# Designing a minibinder against Peptidase E

The surface that this binder covers on Peptidase E, from Bacteroidota, is built mostly of β-strands. It presents exposed hydrophobic and aromatic side chains, bordered by glutamates in some places and by lysines in others. The binder is a helical protein of 67 residues that meets this surface mainly through its first helix and the following loop. All structures and outcomes described here are computed predictions, not experimental measurements.

Target sequence, possibly a single domain of the protein: MKFIHKSIFFLIIPLLAFTAHKYYVSMTKIKYVKEERAVQITMRFYIDDIEKVLNTRFNKDFKLATSEEHTDTDKFLNLYIHQKFAYKINDQTVKYIFLGKEYENDVVFFYLESSDIDSVKSIEVKNQMLMEAFEEQQNFIKIHINDRIKTMILIRENDKDMLKY

Starting binder: EAVIPTPEEIRIFLRFLKLVSKRFLNDPDFYDDYIAALSPEQKRAILMQKLERFLPQFLESVRRRRQ

Backbone model:
Amino acid sequence: MKFIHKSIFFLIIPLLAFTAHKYYVSMTKIKYVKEERAVQITMRFYIDDIEKVLNTRFNKDFKLATSEEHTDTDKFLNLYIHQKFAYKINDQTVKYIFLGKEYENDVVFFYLESSDIDSVKSIEVKNQMLMEAFEEQQNFIKIHINDRIKTMILIRENDKDMLKY
Amino acid sequence: EAVIPTPEEIRIFLRFLKLVSKRFLNDPDFYDDYIAALSPEQKRAILMQKLERFLPQFLESVRRRRQ
Repeated sequence: MKFIHKSIFFLIIPLLAFTAHKYYVSMTKIKYVKEERAVQITMRFYIDDIEKVLNTRFNKDFKLATSEEHTDTDKFLNLYIHQKFAYKINDQTVKYIFLGKEYENDVVFFYLESSDIDSVKSIEVKNQMLMEAFEEQQNFIKIHINDRIKTMILIRENDKDMLKY
Repeated sequence: EAVIPTPEEIRIFLRFLKLVSKRFLNDPDFYDDYIAALSPEQKRAILMQKLERFLPQFLESVRRRRQ
């Protein structure tokens, strides 16, 4: 009995390591709020994934979500987001503002907004966030426009997609 | 040294607070089991604590941009 229990435990450890495989995923919500004439974007990333990419890309030690967080973190986040995320409304590239970030548990939220959007007939999204660092990165996009909800899943091999309304 | 935010900096901060509030209170796409277990009164109290922490952070970021 005790010898068998030790053998079972030895077999379980490799299975636990296998099931602990890290998933490289993000979630981005894009919502057209007609009464505000705005497209509001909320992104969610794992803190450690974003930190690793920022540290490598900008050769710094950002120390996200700590009391020692780099003082220019928001500046470099804004730069990185604008380098890796773009979208079009009605075939036109849309400017957006980085409003800020919010840490919650092990994730960070980014809040973006575009103004003066009167209608949406089409949307194209390009999202390359974290893909330069993680081959398995999947960027999920939920799009809420004109009472419809659609999902895109963007990966290195297909980092943009489009919807018509 | 005390600094005064510009109207644009204030507008961006107020938009940020609004979107944080909408996510925390009502966004099913990001709804955590922890938030789902809270009463409406608890949600409002926790949200107010979050928003109050953002104010000094905002003022500090404005001060640093002037340096």

Each trial alters the reference, meaning the best design so far, and is compared with it. The starting binder is the first reference.

## The charged borders

Trial 1 makes the change D27E in the binder's loop, and it comes out behind in the prediction. D27 rests against target K29 and forms a salt bridge with it. The longer glutamate bridges to both K29 and K31 of the target but gives up the packing, while nearby binder D29 loses its packing on target K142 and its hydrogen bond to target H144. The extra charge pair may not make up for a disturbed loop.

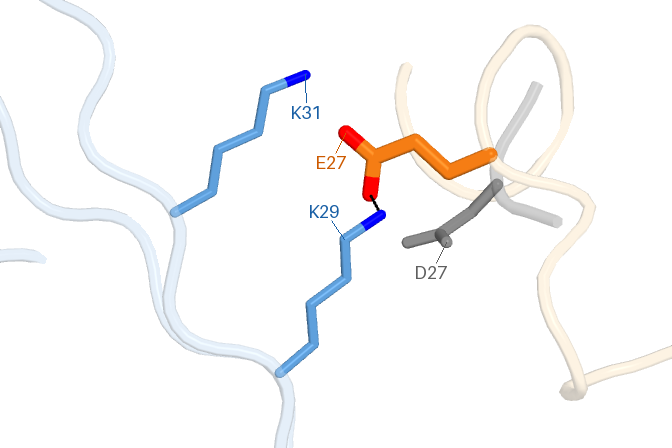
D27E beside target K29 and K31, with the old side chain in gray, the new one in orange and target residues in blue. In every panel, a dashed line is a polar contact in that particular model; the discussion ignores those that don't recur across predictions.

Trial 2, K50Q in helix 3, underperforms badly in silico. K50 forms salt bridges with target E102 and E104, whereas the glutamine variant has no reliably predicted binding position. Glutamine is polar but neutral, which suggests that this acidic patch needs a positive partner.

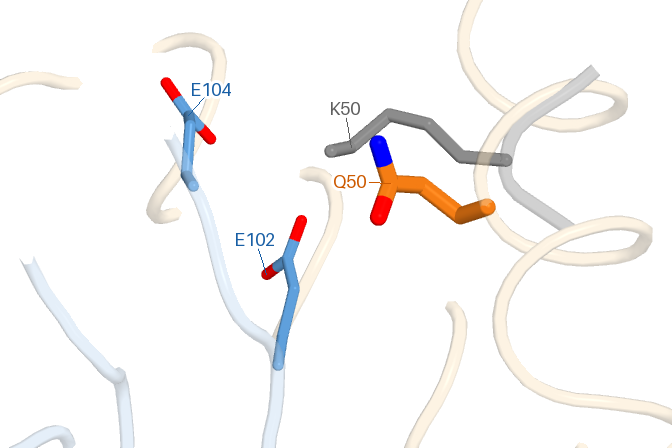
K50Q near target E102 and E104, with the variant laid onto the earlier design's pose.

## Helix 1 along the strands

Trial 3 combines F16S and K18H, and the result is predicted to bind far worse. In the reference, F16 lies across target L99, G100, K101 and Y111, and binder K18 pairs with target E36. The variant cannot be placed with confidence. It loses both a large nonpolar ring and a dependable charge, so the cost cannot be assigned to either change.

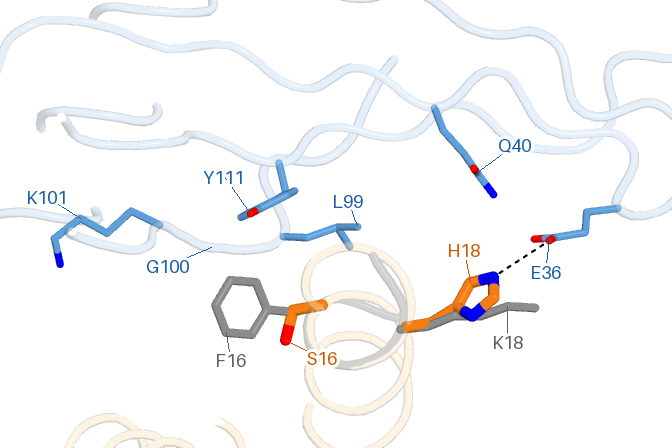
F16S and K18H with target E36, Q40, L99, G100, K101 and Y111.

In trial 4, F16W and the loop change F30H together fall far behind in the prediction. W16 keeps most of the phenylalanine's packing and adds a hydrogen bond to the backbone of target K101. F30 nestles among target M27, K29, T42, R44 and F109, but the more polar histidine only grazes T42 and F109. Binder K50 also loses its bridge to target E104. The contacts cast more suspicion on F30H, though the trial does not separate the changes.

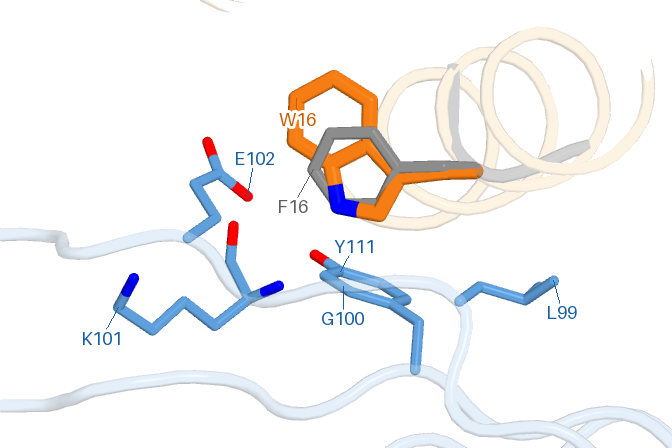
F16W with target L99, G100, K101, E102 and Y111.

Trial 5 tests F16I alone, which is predicted to destabilize the complex severely. Where the ring covered the target around G100 and Y111, no trustworthy arrangement now emerges. Glycine leaves the strand's backbone exposed, and a flat ring plausibly covers it better than a shorter, branched side chain.

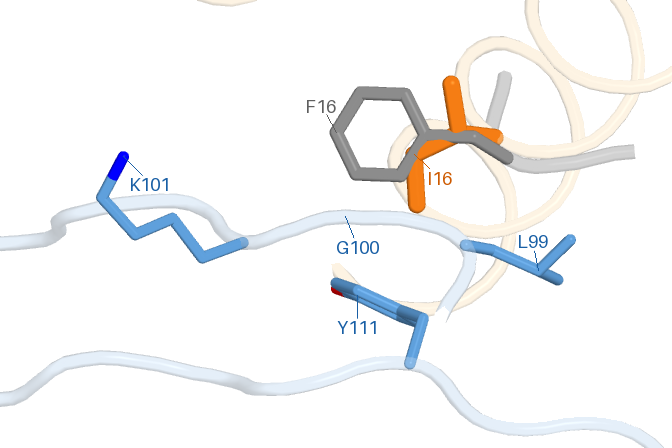
F16I with target L99, G100, K101 and Y111.

Trial 6 introduces I12T, one helical turn earlier, and outperforms the reference in silico. Both side chains touch target L99. Elsewhere, binder R15 loses its bridge to target E36, and binder D29 loses its links to target K29 and H144, so the contacts do not explain the gain. I12T is carried forward.

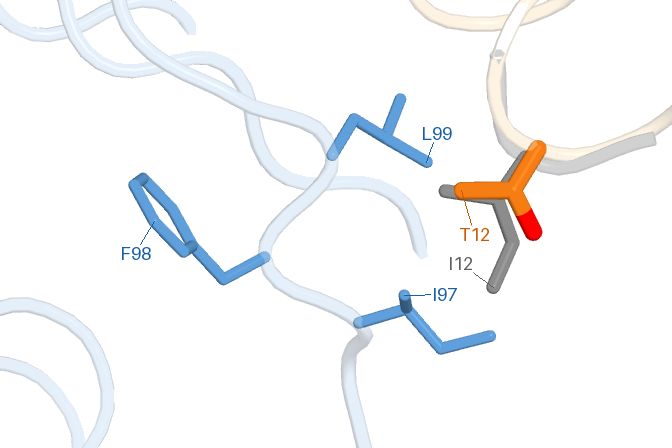
I12T beside target I97, F98 and L99.

With K22R, also in helix 1, trial 7 is predicted to bind better. Arginine keeps the lysine's salt bridge to target E36 and hydrogen bond to target Q40. Its broad guanidinium group may serve both partners with better geometry. The reference now carries I12T and K22R.

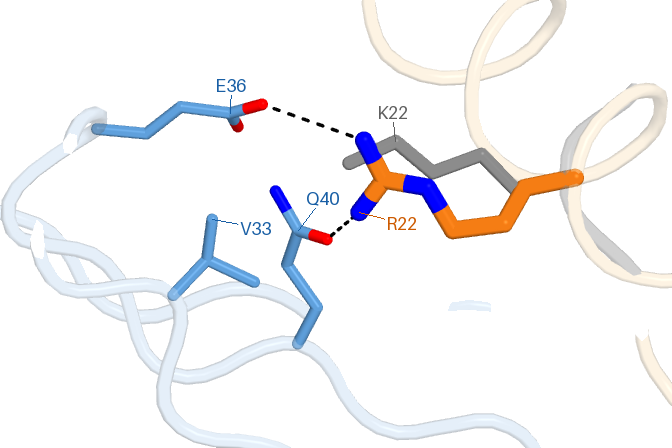
K22R with target V33, E36 and Q40.

## The flanks of the hydrophobic patch

Trial 8 pairs D29Q in the loop with R64T in helix 3 and comes out far behind in the prediction. D29 forms a salt bridge with target K142, and R64 leans on target T71. With both replaced, the binder's placement becomes uncertain. Losing the charge pair is one possible cause, but shortening residue 64 could also matter.

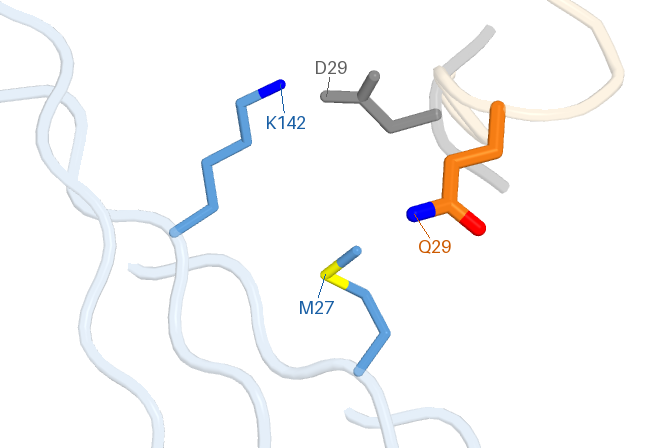
D29Q near target M27 and K142, with the variant laid onto the earlier design's pose.

Trial 9, R15Y in helix 1, is predicted to destabilize the complex greatly. Arginine does two jobs here, lying against target L99 and forming a salt bridge with target E113. Tyrosine preserves only the packing, so the charge appears important.

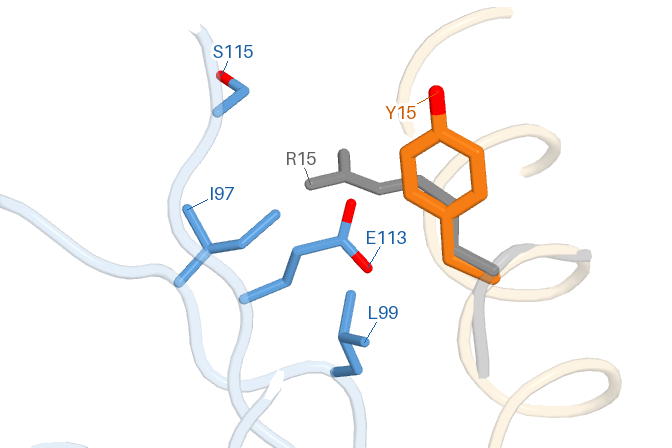
R15Y with target I97, L99, E113 and S115.

Trial 10 brings V20I in helix 1 together with K50N and underperforms by a wide margin in silico. V20 sits against target E102 and Y111, beside the glutamates that binder K50 engages. The variant yields no dependable pose. This agrees with the earlier removal of the K50 charge, although crowding by isoleucine may contribute.

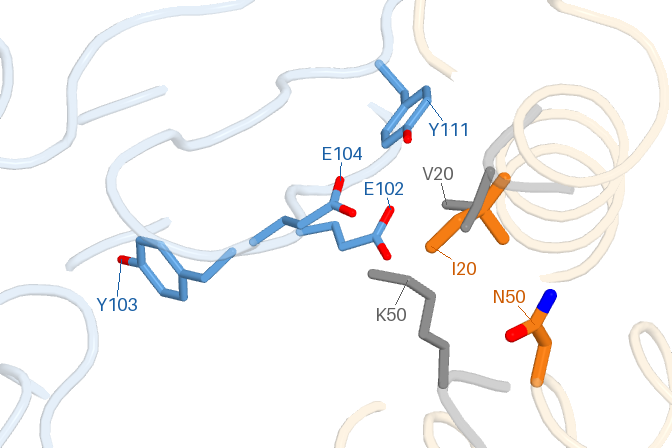
V20I and K50N with target E102, Y103, E104 and Y111.

In trial 11, P56K in helix 3 comes out behind in the prediction. Neither proline nor lysine makes lasting contact with the target, so the interface offers no explanation. An effect on the shape of the helix is possible.

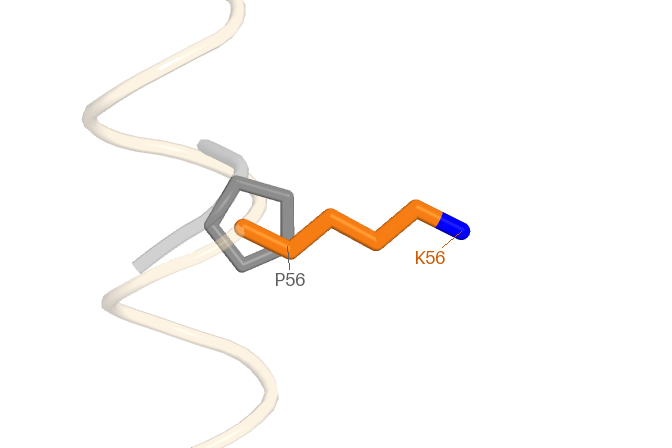
P56K, with no target residue close enough to be drawn.

Trial 12 makes R22S, and the variant is predicted to bind worse. The arginine's links to target E36 and Q40 disappear, and serine finds no steady partner. Binder R15 picks up a bridge to E36, while binder L19 slips off target L99. Position 22 seems to need reach and positive charge, which lysine and arginine both supply.

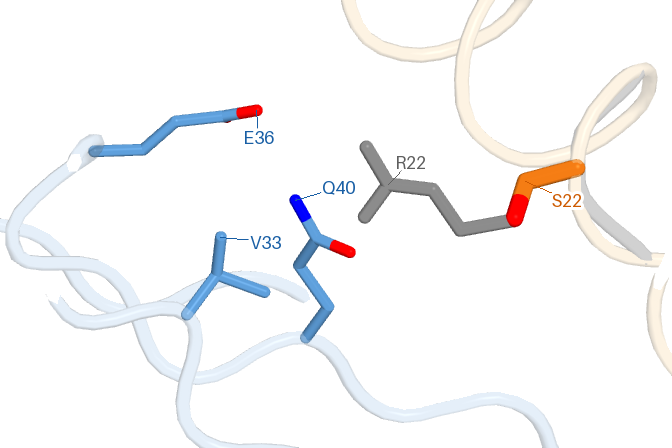
R22S with target V33, E36 and Q40.

## The loop pocket and the surrounding helices

Trial 13, F30L, strongly underperforms in silico. Leucine still meets target T42 and R44 but loses the ring's contacts with target M27, K29 and F109. Binder K50 also loses its bridge to target E104, and binder D32 sits near that same negative charge. Hydrophobicity alone appears insufficient, and the pocket probably needs the breadth of a nonpolar ring.

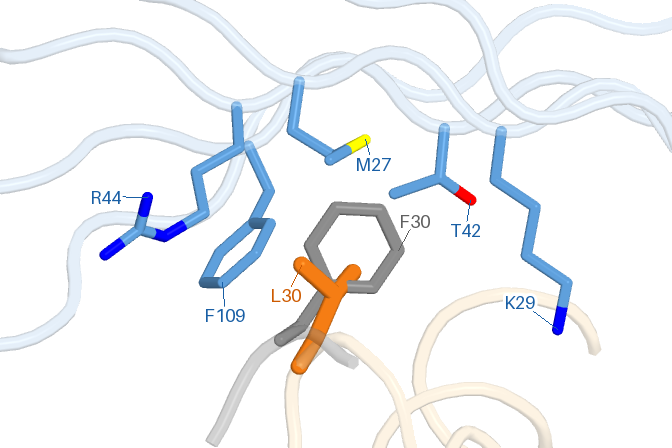
F30L among target M27, K29, T42, R44 and F109.

R15W, in trial 14, is predicted to bind much worse. The arginine's contacts with target L99 and E113 give way to a complex that cannot be modelled with confidence. As with tyrosine, aromatic bulk seems a poor substitute for a flexible, charged side chain.

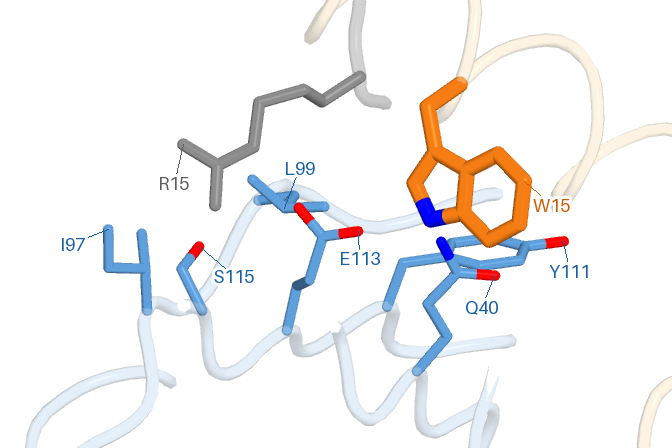
R15W near target L99, Y111 and E113, with the variant laid onto the earlier design's pose.

Trial 15 combines Y34E in helix 2 with R64L in helix 3 and comes out ahead in the prediction. Y34 has no steady target partner, and the glutamate only brushes target N105. Leucine takes over the arginine's packing on target T71, where it may suit the threonine's methyl group. These small differences do not reveal which change helps. Both join the reference.

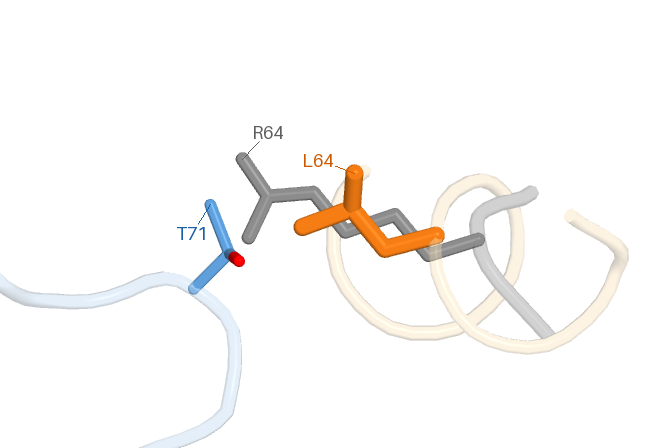
R64L beside target T71.

In trial 16, K18M with F30H is predicted to destabilize the complex sharply. Methionine gives up the lysine's salt bridge to target E36, and histidine only skims target M27 in the pocket that phenylalanine filled. Binder R23 also loses packing on target T42 and Y111. The result fits the other changes at position 30, but K18M may share the blame.

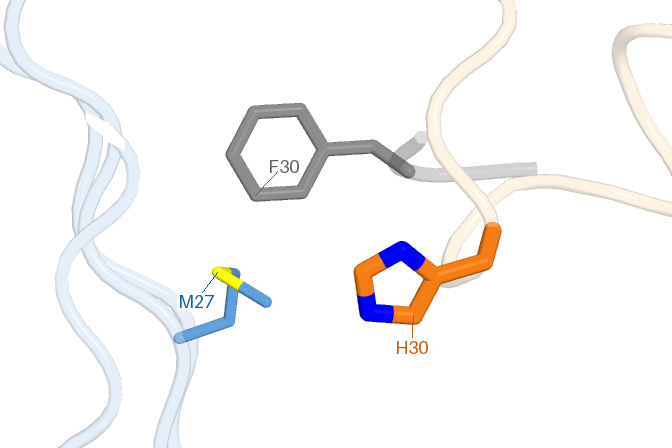
F30H near target M27, with the old binder laid onto the new pose.

Trial 17, L19A in helix 1, comes out about level in the prediction. Leucine touches target Q40, L99 and Y111, while alanine reaches only Y111. Binder R22 now rests on Q40 and trades its salt bridge from target E36 to target E113, which may compensate. The reference keeps L19.

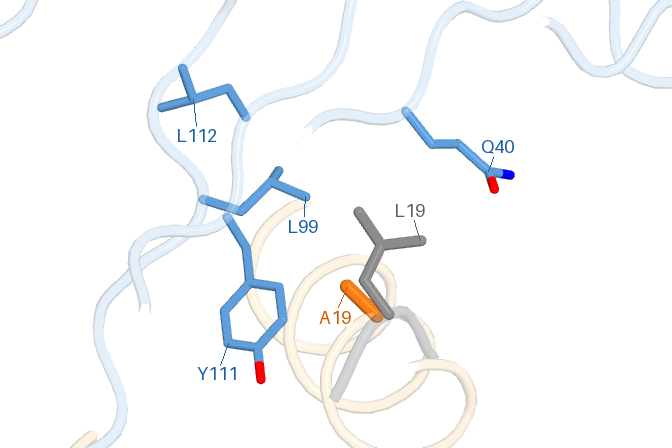
L19A with target Q40, L99, Y111 and L112.

## The interface as a whole

The best design is the one from trial 15, carrying I12T, K22R, Y34E and R64L. It is predicted to bind far better than the starting binder, and its interface is modelled with confidence.

Final binder: EAVIPTPEEIRTFLRFLKLVSRRFLNDPDFYDDEIAALSPEQKRAILMQKLERFLPQFLESVRLRRQ

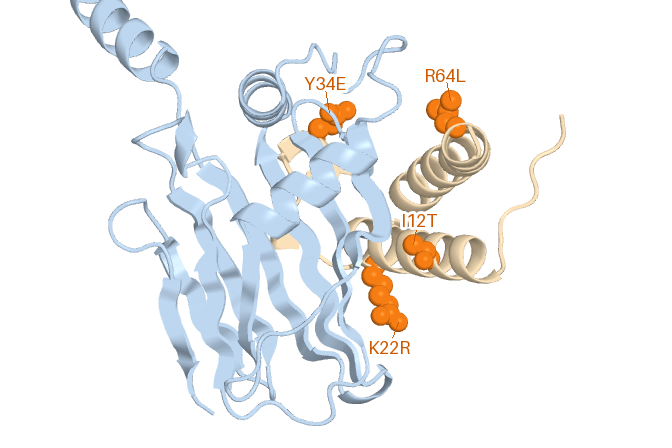
The final complex, with the target in pale blue, the binder in pale orange and side chains that differ from the start as orange spheres.

The predictions favor phenylalanine at binder positions 16 and 30, the first lying over target L99 to K101 and Y111, the second filling the pocket around target M27, T42 and F109. Aliphatic replacements fare poorly at both. Serine, tryptophan and histidine appear there only in combined changes, all unfavorable.

Around these rings, the predictions favor long, positive side chains facing the target's glutamates: binder R15 toward E113, binder R22 toward E36, and binder K50 toward E102 and E104. Neutral replacements at these positions are best avoided. Binder K18, R23 and D29 also form salt bridges, though none is tested on its own.

Elsewhere on the binder, the predictions prefer threonine to isoleucine at 12, aspartate to glutamate at 27 and proline to lysine at 56, and they favor E34 and L64 as a pair. Position 19 tolerates alanine despite lying within the interface.